Student: The target is a DUF3969 family protein from Marininema halotolerans: MKIEVNKKVEMEQLSLVICIGLLQAFKEGALTLEEIEQYFFSPYTAKKLEQIGLDKKITDIVWMGCELEDIASLIPGELNNEISSLINVSLKEIDKIKNKQLPDKLLR

The starting nanobody, numbered sequentially, is: QVQLVESGGGLVQAGGSLRLSCAASGSIASGFIPGWYRQAPGKQRELVAAITRYGRIFYADSVKGRFTLSRDNAKNTVYLQMNSLKPEDTAVYYCNVRDDREYWGQGTQVTVSS

This is the structural model for those sequences.
């Protein structure tokens, strides 16, 4: 399966949707922390999105997601609050994106 | 073999300040940063402050705004600046470092008199 996104606004929207989906799946126990890190929440992903030139607020969400392993280890009582906060910030960033045209189909 | 040496504890009046230092010797794997814990008599050890591997700093609610964690990577030393000290801050303060293993210092006593 190949996914192709060529417009910056669609890359930003898709990145935020991926963050929300992975965070919610982790929150509900459907994915492990290691799985969401492998998919998206890693320094590798954050740096690639920065190189593409995505908005800093979006790449900061990915960086904050990279901190979840240490939060789980150091202050586990705050983990659910951090996940919920990242989901909420991601939803607010989607609201700020004003692309009123339908996105291109993702699968190629 | 990592050794952690805490210093800077002592007796101080309420409202005063102390600065704790934790110097690490030996080889520390990259990625984990020291934290400070404390244990008051008859209580469980609790987290005071810690730095994540990517540099985010967390504080216990009871010390937010009063304590400041900082580090000097060149000296492998982490500092805990404690301001506006209260008698409730009286405890043994322990430096902790985590990488593949967990290391603890021997602790330094902080006593805040009313």
């Amino acid at each position: 399966m190949k996914i192709e996104v060529n417009k910056k606004v669609e890359m930003e929207q898709l990145s935020l949707v991926i963050c929300i989906g992975l965070l919610q799946a982790f929150k509900e126990g459907a994915l492990t922390l290691e799985e969401i890190e492998q998919y998206f929440f890693s320094p590798y992903t954050a740096k690639k999105l920065e190189q593409i030139g995505l908005d800093k607020k979006i790449t900061d969400i990915v960086w904050m997601g990279c901190e979840l392993e240490d939060i789980a280890s150091l202050i586990p009582g705050e983990l659910n609050n951090e996940i919920s906060s990242l989901i909420n910030v991601s939803l607010k960033e989607i609201d700020k994106i004003k692309n009123k045209q339908l996105p291109d189909k993702l699968l190629r | 073999q990592v050794q952690l040496v805490e210093s800077g504890g002592g007796l101080v009046q309420a409202g005063g300040s102390l600065r704790l230092s934790c110097a690490a010797s030996g080889s520390i794997a990259s990625g984990f940063i020291p934290g400070w814990y404390r244990q008051a008599p008859g209580k469980q050890r609790e987290l005071v402050a810690a730095i994540t591997r990517y540099g985010r700093i967390f504080y216990a609610d009871s010390v937010k705004g009063r304590f400041t964690l900082s580090r000097d990577n060149a000296k492998n030393t982490v500092y805990l600046q404690m301001n506006s000290l209260k008698p409730e801050d009286t405890a043994v303060y322990y430096c902790n470092v985590r990488d593949d293993r967990e290391y603890w210092g021997q602790g330094t006593q902080v006593t805040v008199s009313s």

Tutor: All structures and outcomes here are predictions from a structural model, plausible but never measured.

Student: In the binder's CDR2, Arg53 forms a salt bridge with target Asp70, and Tyr54 lies against target Pro43, Cys66 and Glu67. What does p.Arg53Asp/p.Tyr54Ser do to complex formation?

Tutor: It is predicted to be disfavoured, with no reliable placement. Aspartate may repel Asp70, and serine covers less surface; either could be responsible.

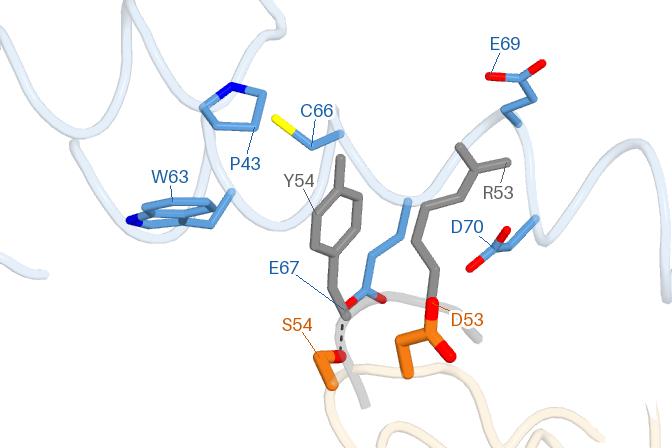
Swaps p.Arg53Asp/p.Tyr54Ser near target Pro43, Cys66, Glu67 and Asp70, with old side chains gray, new ones orange and target residues blue. Each close-up shows one of several predicted models, with close polar atoms joined by dashes; only those that persist from model to model count as bonds in the text.

Student: Binder Phe32, in CDR1, makes no lasting contact, while Phe58, in CDR2, touches target Ile71 and Ile75. Is p.Phe32Leu/p.Phe58Ser favourable?

Tutor: No, it is predicted to be unfavourable, and its position is uncertain. Serine probably leaves those greasy isoleucines uncovered, though Leu32 may contribute.

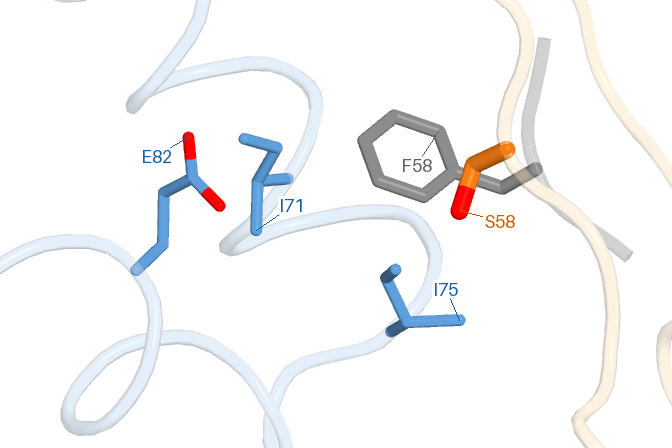
Swap p.Phe58Ser beside target Ile71 and Ile75.

Student: Claim: p.Phe32Tyr/p.Phe58Asn, at the same positions, binds better than the current lead. Agree?

Tutor: Disagree; modelled binding is worse, without a dependable pose. Position 32 stays aromatic, so suspicion falls on polar asparagine facing hydrophobic residues.

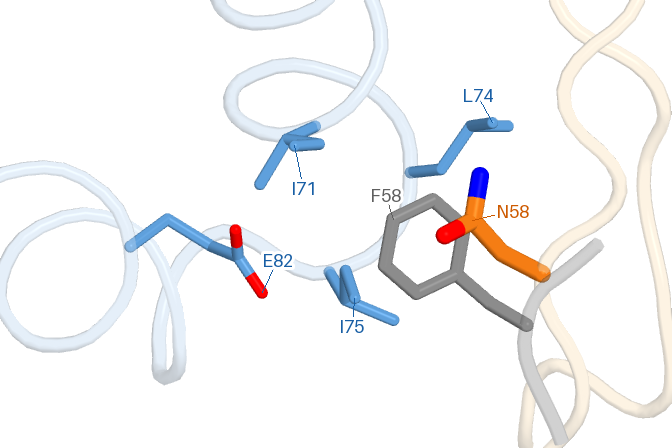
Swap p.Phe58Asn beside target Ile71, Leu74 and Ile75.

Student: Consider p.Phe32Ser/p.Phe58Ser, removing both rings. Does it raise, lower or preserve binding?

Tutor: It lowers predicted binding, and no clear arrangement emerges. These paired mutants all put a polar residue at 58, a plausible common cause, although none isolates it.

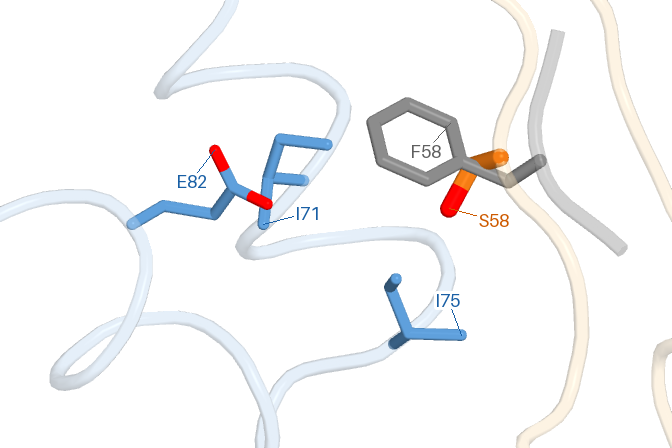
Swap p.Phe58Ser near target Ile71, Ile75 and Glu82.

Student: Besides its salt bridge, binder Arg53 rests against target Asp70 and shares a backbone hydrogen bond with it. Predict the outcome of p.Arg53Lys.

Tutor: Complex formation is expected to suffer, and the docking is doubtful. Charge alone seems insufficient; arginine's broad, multi-donor tip may hold the carboxylate better.

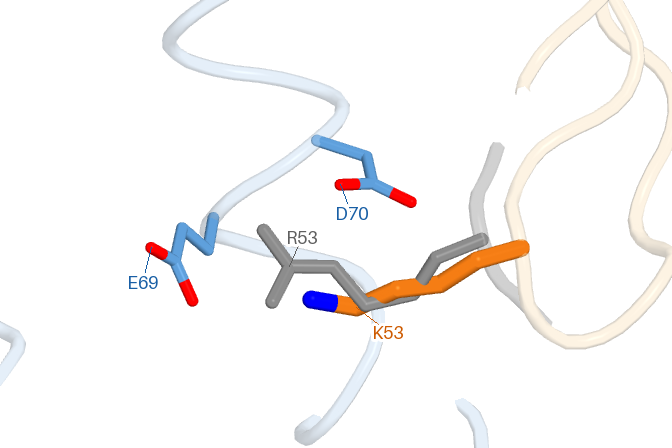
Swap p.Arg53Lys beside target Glu69 and Asp70.

Student: Binder Arg56, in CDR2, touches target Glu67 and forms a salt bridge with Glu82. Is p.Arg56Lys favourable?

Tutor: It is predicted to be neutral, so the starting design remains the lead. Lysine keeps both interactions and reaches target Ile71, apparently substituting adequately.

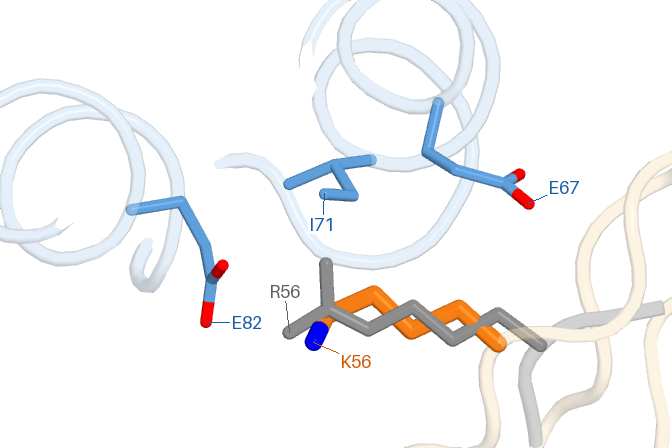
Swap p.Arg56Lys among target Glu67, Ile71 and Glu82.

Student: Binder Thr52, in CDR2, hydrogen-bonds to target Glu67 and touches Asp70. Claim: p.Thr52Phe binds better.

Tutor: Agree, it is predicted to, and becomes the current lead. The ring gives up that hydrogen bond but still touches both acids and adds target Ile71 and Leu74, probably burying more hydrophobic surface. Binder Tyr54 and Gly55 gain backbone hydrogen bonds to Glu67, while Phe58 leaves Ile71.

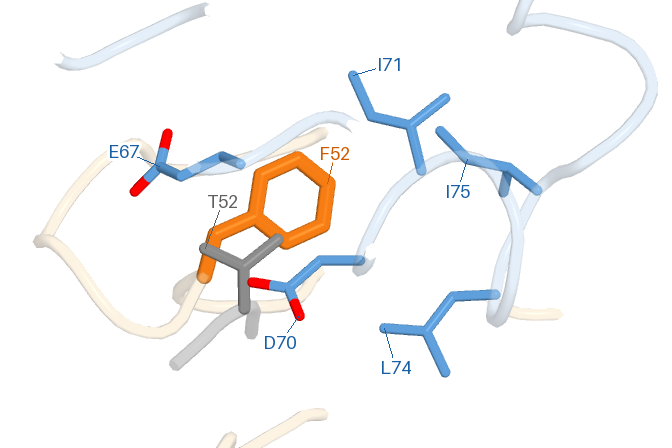
Swap p.Thr52Phe among target Glu67, Asp70, Ile71 and Leu74.

Student: Consider p.Phe52Asp/p.Arg56Tyr, replacing that ring and the binder's link to target Glu82. Where does binding go?

Tutor: It falls sharply in the prediction, with no trustworthy pose. Aspartate would bring negative charge beside target Glu67 and Asp70 while abandoning the hydrophobic patch. Tyrosine's share is unknown.

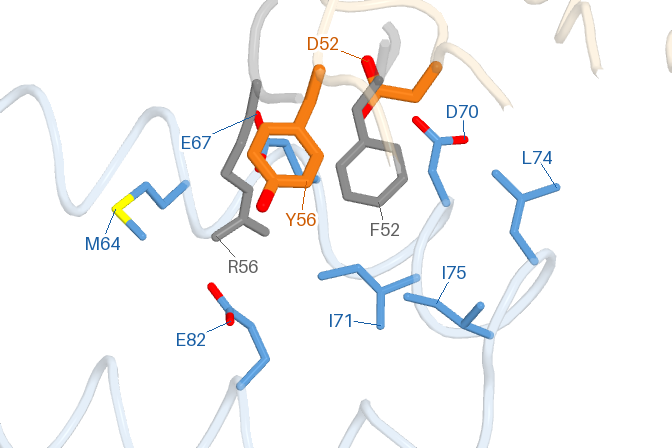
Swaps p.Phe52Asp/p.Arg56Tyr near target Glu67, Asp70, Ile71 and Glu82.

Student: Binder Gly31, in CDR1, has no persistent target contact. Predict the outcome of p.Gly31Pro.

Tutor: Complex formation is predicted to be about unchanged, so the lead stays. Proline makes no lasting contact either. Binder Phe52 gains target Ile75 while Arg53 loosens against Asp70, changes that may offset each other.

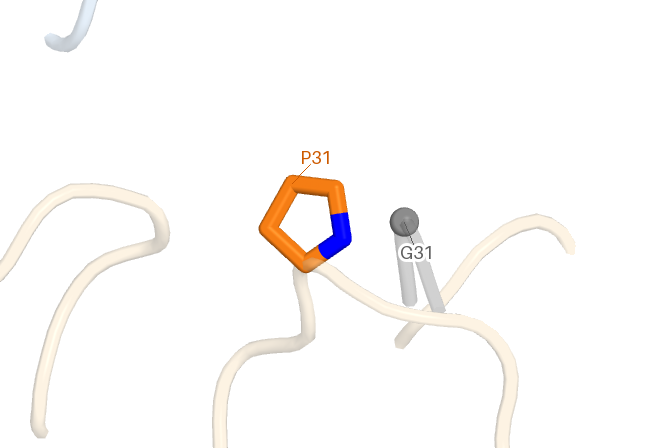
Swap p.Gly31Pro, with no target residue close enough to draw.

Student: In the current lead, binder Arg53 pairs with target Glu69 and Asp70, and Arg56 with Glu82. Is p.Arg53Tyr/p.Arg56Phe favourable?

Tutor: No, it is predicted to be strongly unfavourable and cannot be placed reliably. Neither ring can form salt bridges. Since even lysine falls short at 53, losing that arginine is a likely contributor.

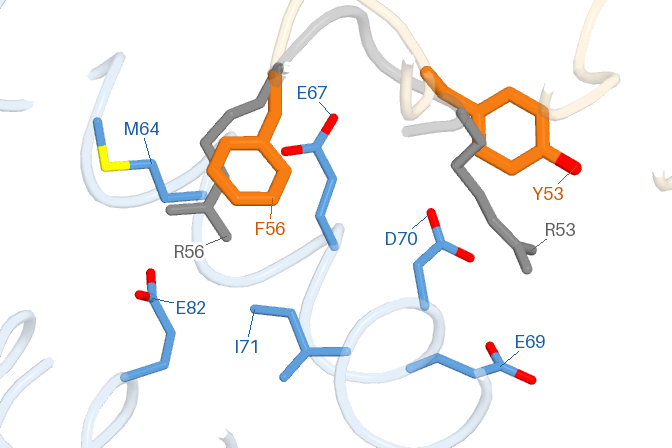
Swaps p.Arg53Tyr/p.Arg56Phe, laid onto the earlier design's pose, near target Glu69, Asp70 and Glu82.

Student: Binder Phe58 now touches only target Ile75. Claim: p.Phe58Leu binds better than the current lead.

Tutor: Disagree; computed binding is worse and the pose uncertain. Leucine is hydrophobic too, so the ring's reach or flat shape probably matters.

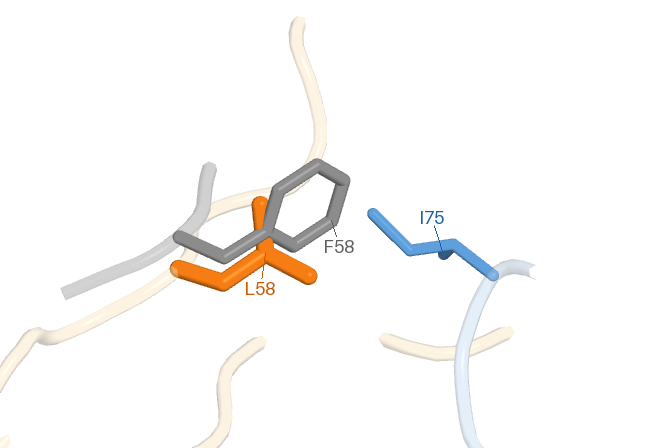
Swap p.Phe58Leu beside target Ile75.

Student: Consider p.Arg56Lys/p.Phe58Leu, changing the binder residues facing target Glu82 and Ile75. Is binding raised, lowered or preserved?

Tutor: It is predicted to drop greatly, with no convincing placement. Leu58 is already costly alone, but the contacts do not explain the larger loss.

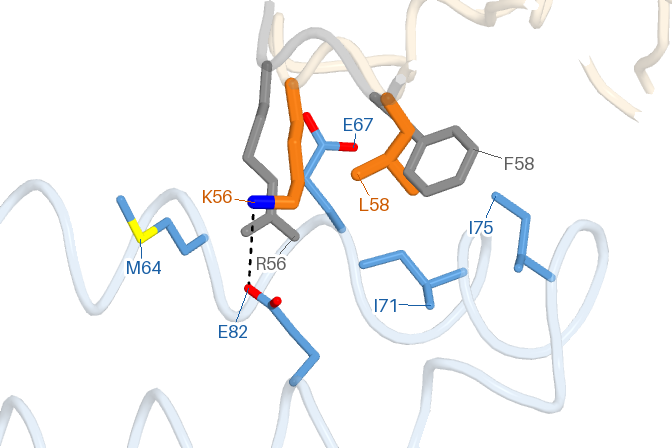
Swaps p.Arg56Lys/p.Phe58Leu near target Glu67, Ile75 and Glu82.

Student: Binder Phe52 covers target Glu67, Asp70, Ile71 and Leu74, and Phe58 meets Ile75. Predict the outcome of p.Phe52Tyr/p.Phe58Val.

Tutor: Complex formation is expected to be strongly disfavoured, and the arrangement is unresolved. Valine may be too short, and tyrosine's hydroxyl may fit poorly; this mutant cannot separate the two.

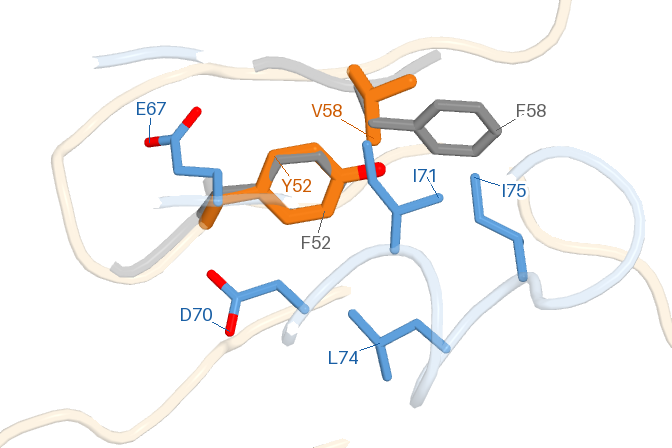
Swaps p.Phe52Tyr/p.Phe58Val near target Ile71, Leu74 and Ile75.

Student: Binder Arg56 contacts target Glu67 and Glu82, and Arg98, in CDR3, touches Leu74. Is p.Arg56Lys/p.Arg98Lys favourable?

Tutor: Yes, the predicted gain is large, making this the current lead. Lys56 keeps its partners and adds target Met64 and Ile71; Lys98 stays against Leu74. Binder Phe52 trades Glu67 for Ile75, and Arg53's backbone hydrogen bond moves from Asp70 to Glu67. CDR2 may be seated better, but Lys56 alone was neutral in the starting design, so neither swap can take sole credit.

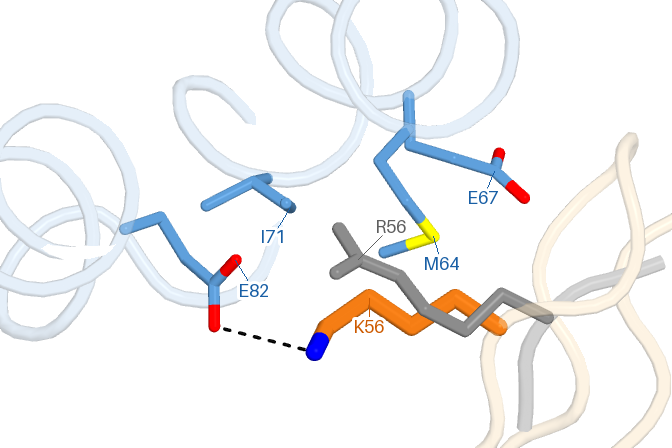
Swap p.Arg56Lys among target Met64, Glu67, Ile71 and Glu82.

Student: Binder Gly31 still lacks steady contacts, while Lys56 touches target Met64, Glu67 and Ile71 and pairs with Glu82. Claim: p.Gly31Pro/p.Lys56Trp binds better.

Tutor: Agree, modelled binding improves, and both swaps join the lead. Trp56 loses the salt bridge but keeps those neighbours, including a backbone hydrogen bond to Glu67, and reaches target Ile75. Its broad ring plausibly repays the lost charge. Pro31 makes no steady contact, though an indirect contribution remains possible.

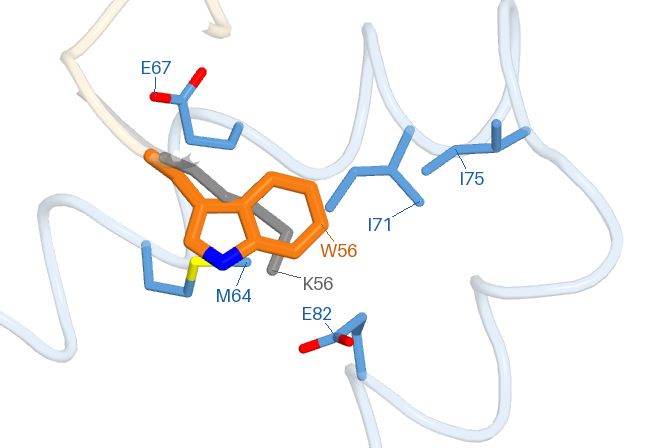
Swap p.Lys56Trp among target Met64, Glu67, Ile71, Ile75 and Glu82.

Student: Binder Phe52 now spans target Glu67, Asp70, Ile71, Leu74 and Ile75. Consider p.Phe52Ser: what happens to binding?

Tutor: Predicted binding falls steeply, leaving no credible pose. Small, polar serine probably leaves a gap at the centre of the interface.

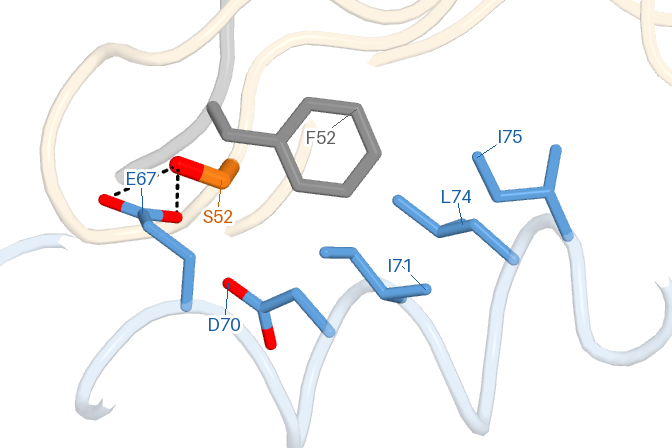
Swap p.Phe52Ser near target Ile71, Leu74 and Ile75.

Student: Predict the outcome of p.Phe52Tyr, adding a hydroxyl to that same ring.

Tutor: Complex formation is predicted to be strongly disfavoured. Tyr52 hydrogen-bonds to target Glu82 but leaves Asp70 and Leu74, and the binder shifts. Despite new contacts elsewhere, binder Trp56 loses Ile71 and Ile75, and Phe58 loses Ile75. Accommodating the hydroxyl seems to disrupt the hydrophobic cluster.

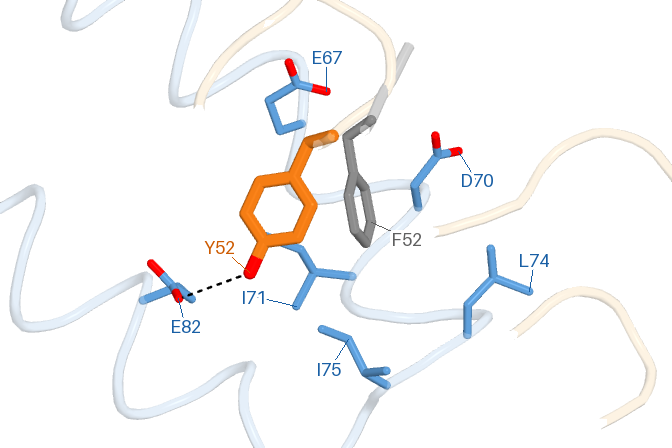
Swap p.Phe52Tyr among target Glu67, Ile71, Ile75 and Glu82.

Student: Which design is best overall, and what does this target want?

Tutor: The best is p.Gly31Pro/p.Thr52Phe/p.Arg56Trp/p.Arg98Lys, predicted to bind far better than the start, with a confidently modelled interface: QVQLVESGGGLVQAGGSLRLSCAASGSIASPFIPGWYRQAPGKQRELVAAIFRYGWIFYADSVKGRFTLSRDNAKNTVYLQMNSLKPEDTAVYYCNVKDDREYWGQGTQVTVSS

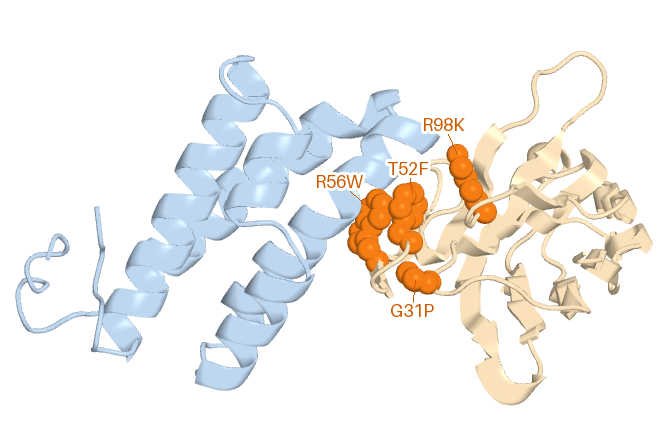
The final complex, with the target pale blue, the binder pale orange and side chains that differ from the start as orange spheres.

Tutor: The predictions favour a CDR2 that covers the target's hydrophobic Ile71, Leu74 and Ile75 while satisfying nearby acids. That means phenylalanine at binder positions 52 and 58, and arginine at 53 for target Asp70. Position 56 accepts a positive side chain, but the best design has tryptophan there, spanning target Met64 to Ile75. Binder residues 53 to 56 make backbone hydrogen bonds with target Glu67, and Tyr54 covers Pro43, Trp63 and Cys66. Binder Ile33 and Lys98 meet target Leu74, though neither is tested alone.

The predictions argue against serine, aspartate or even tyrosine at 52, smaller or polar residues at 58, and replacing Arg53, even with lysine.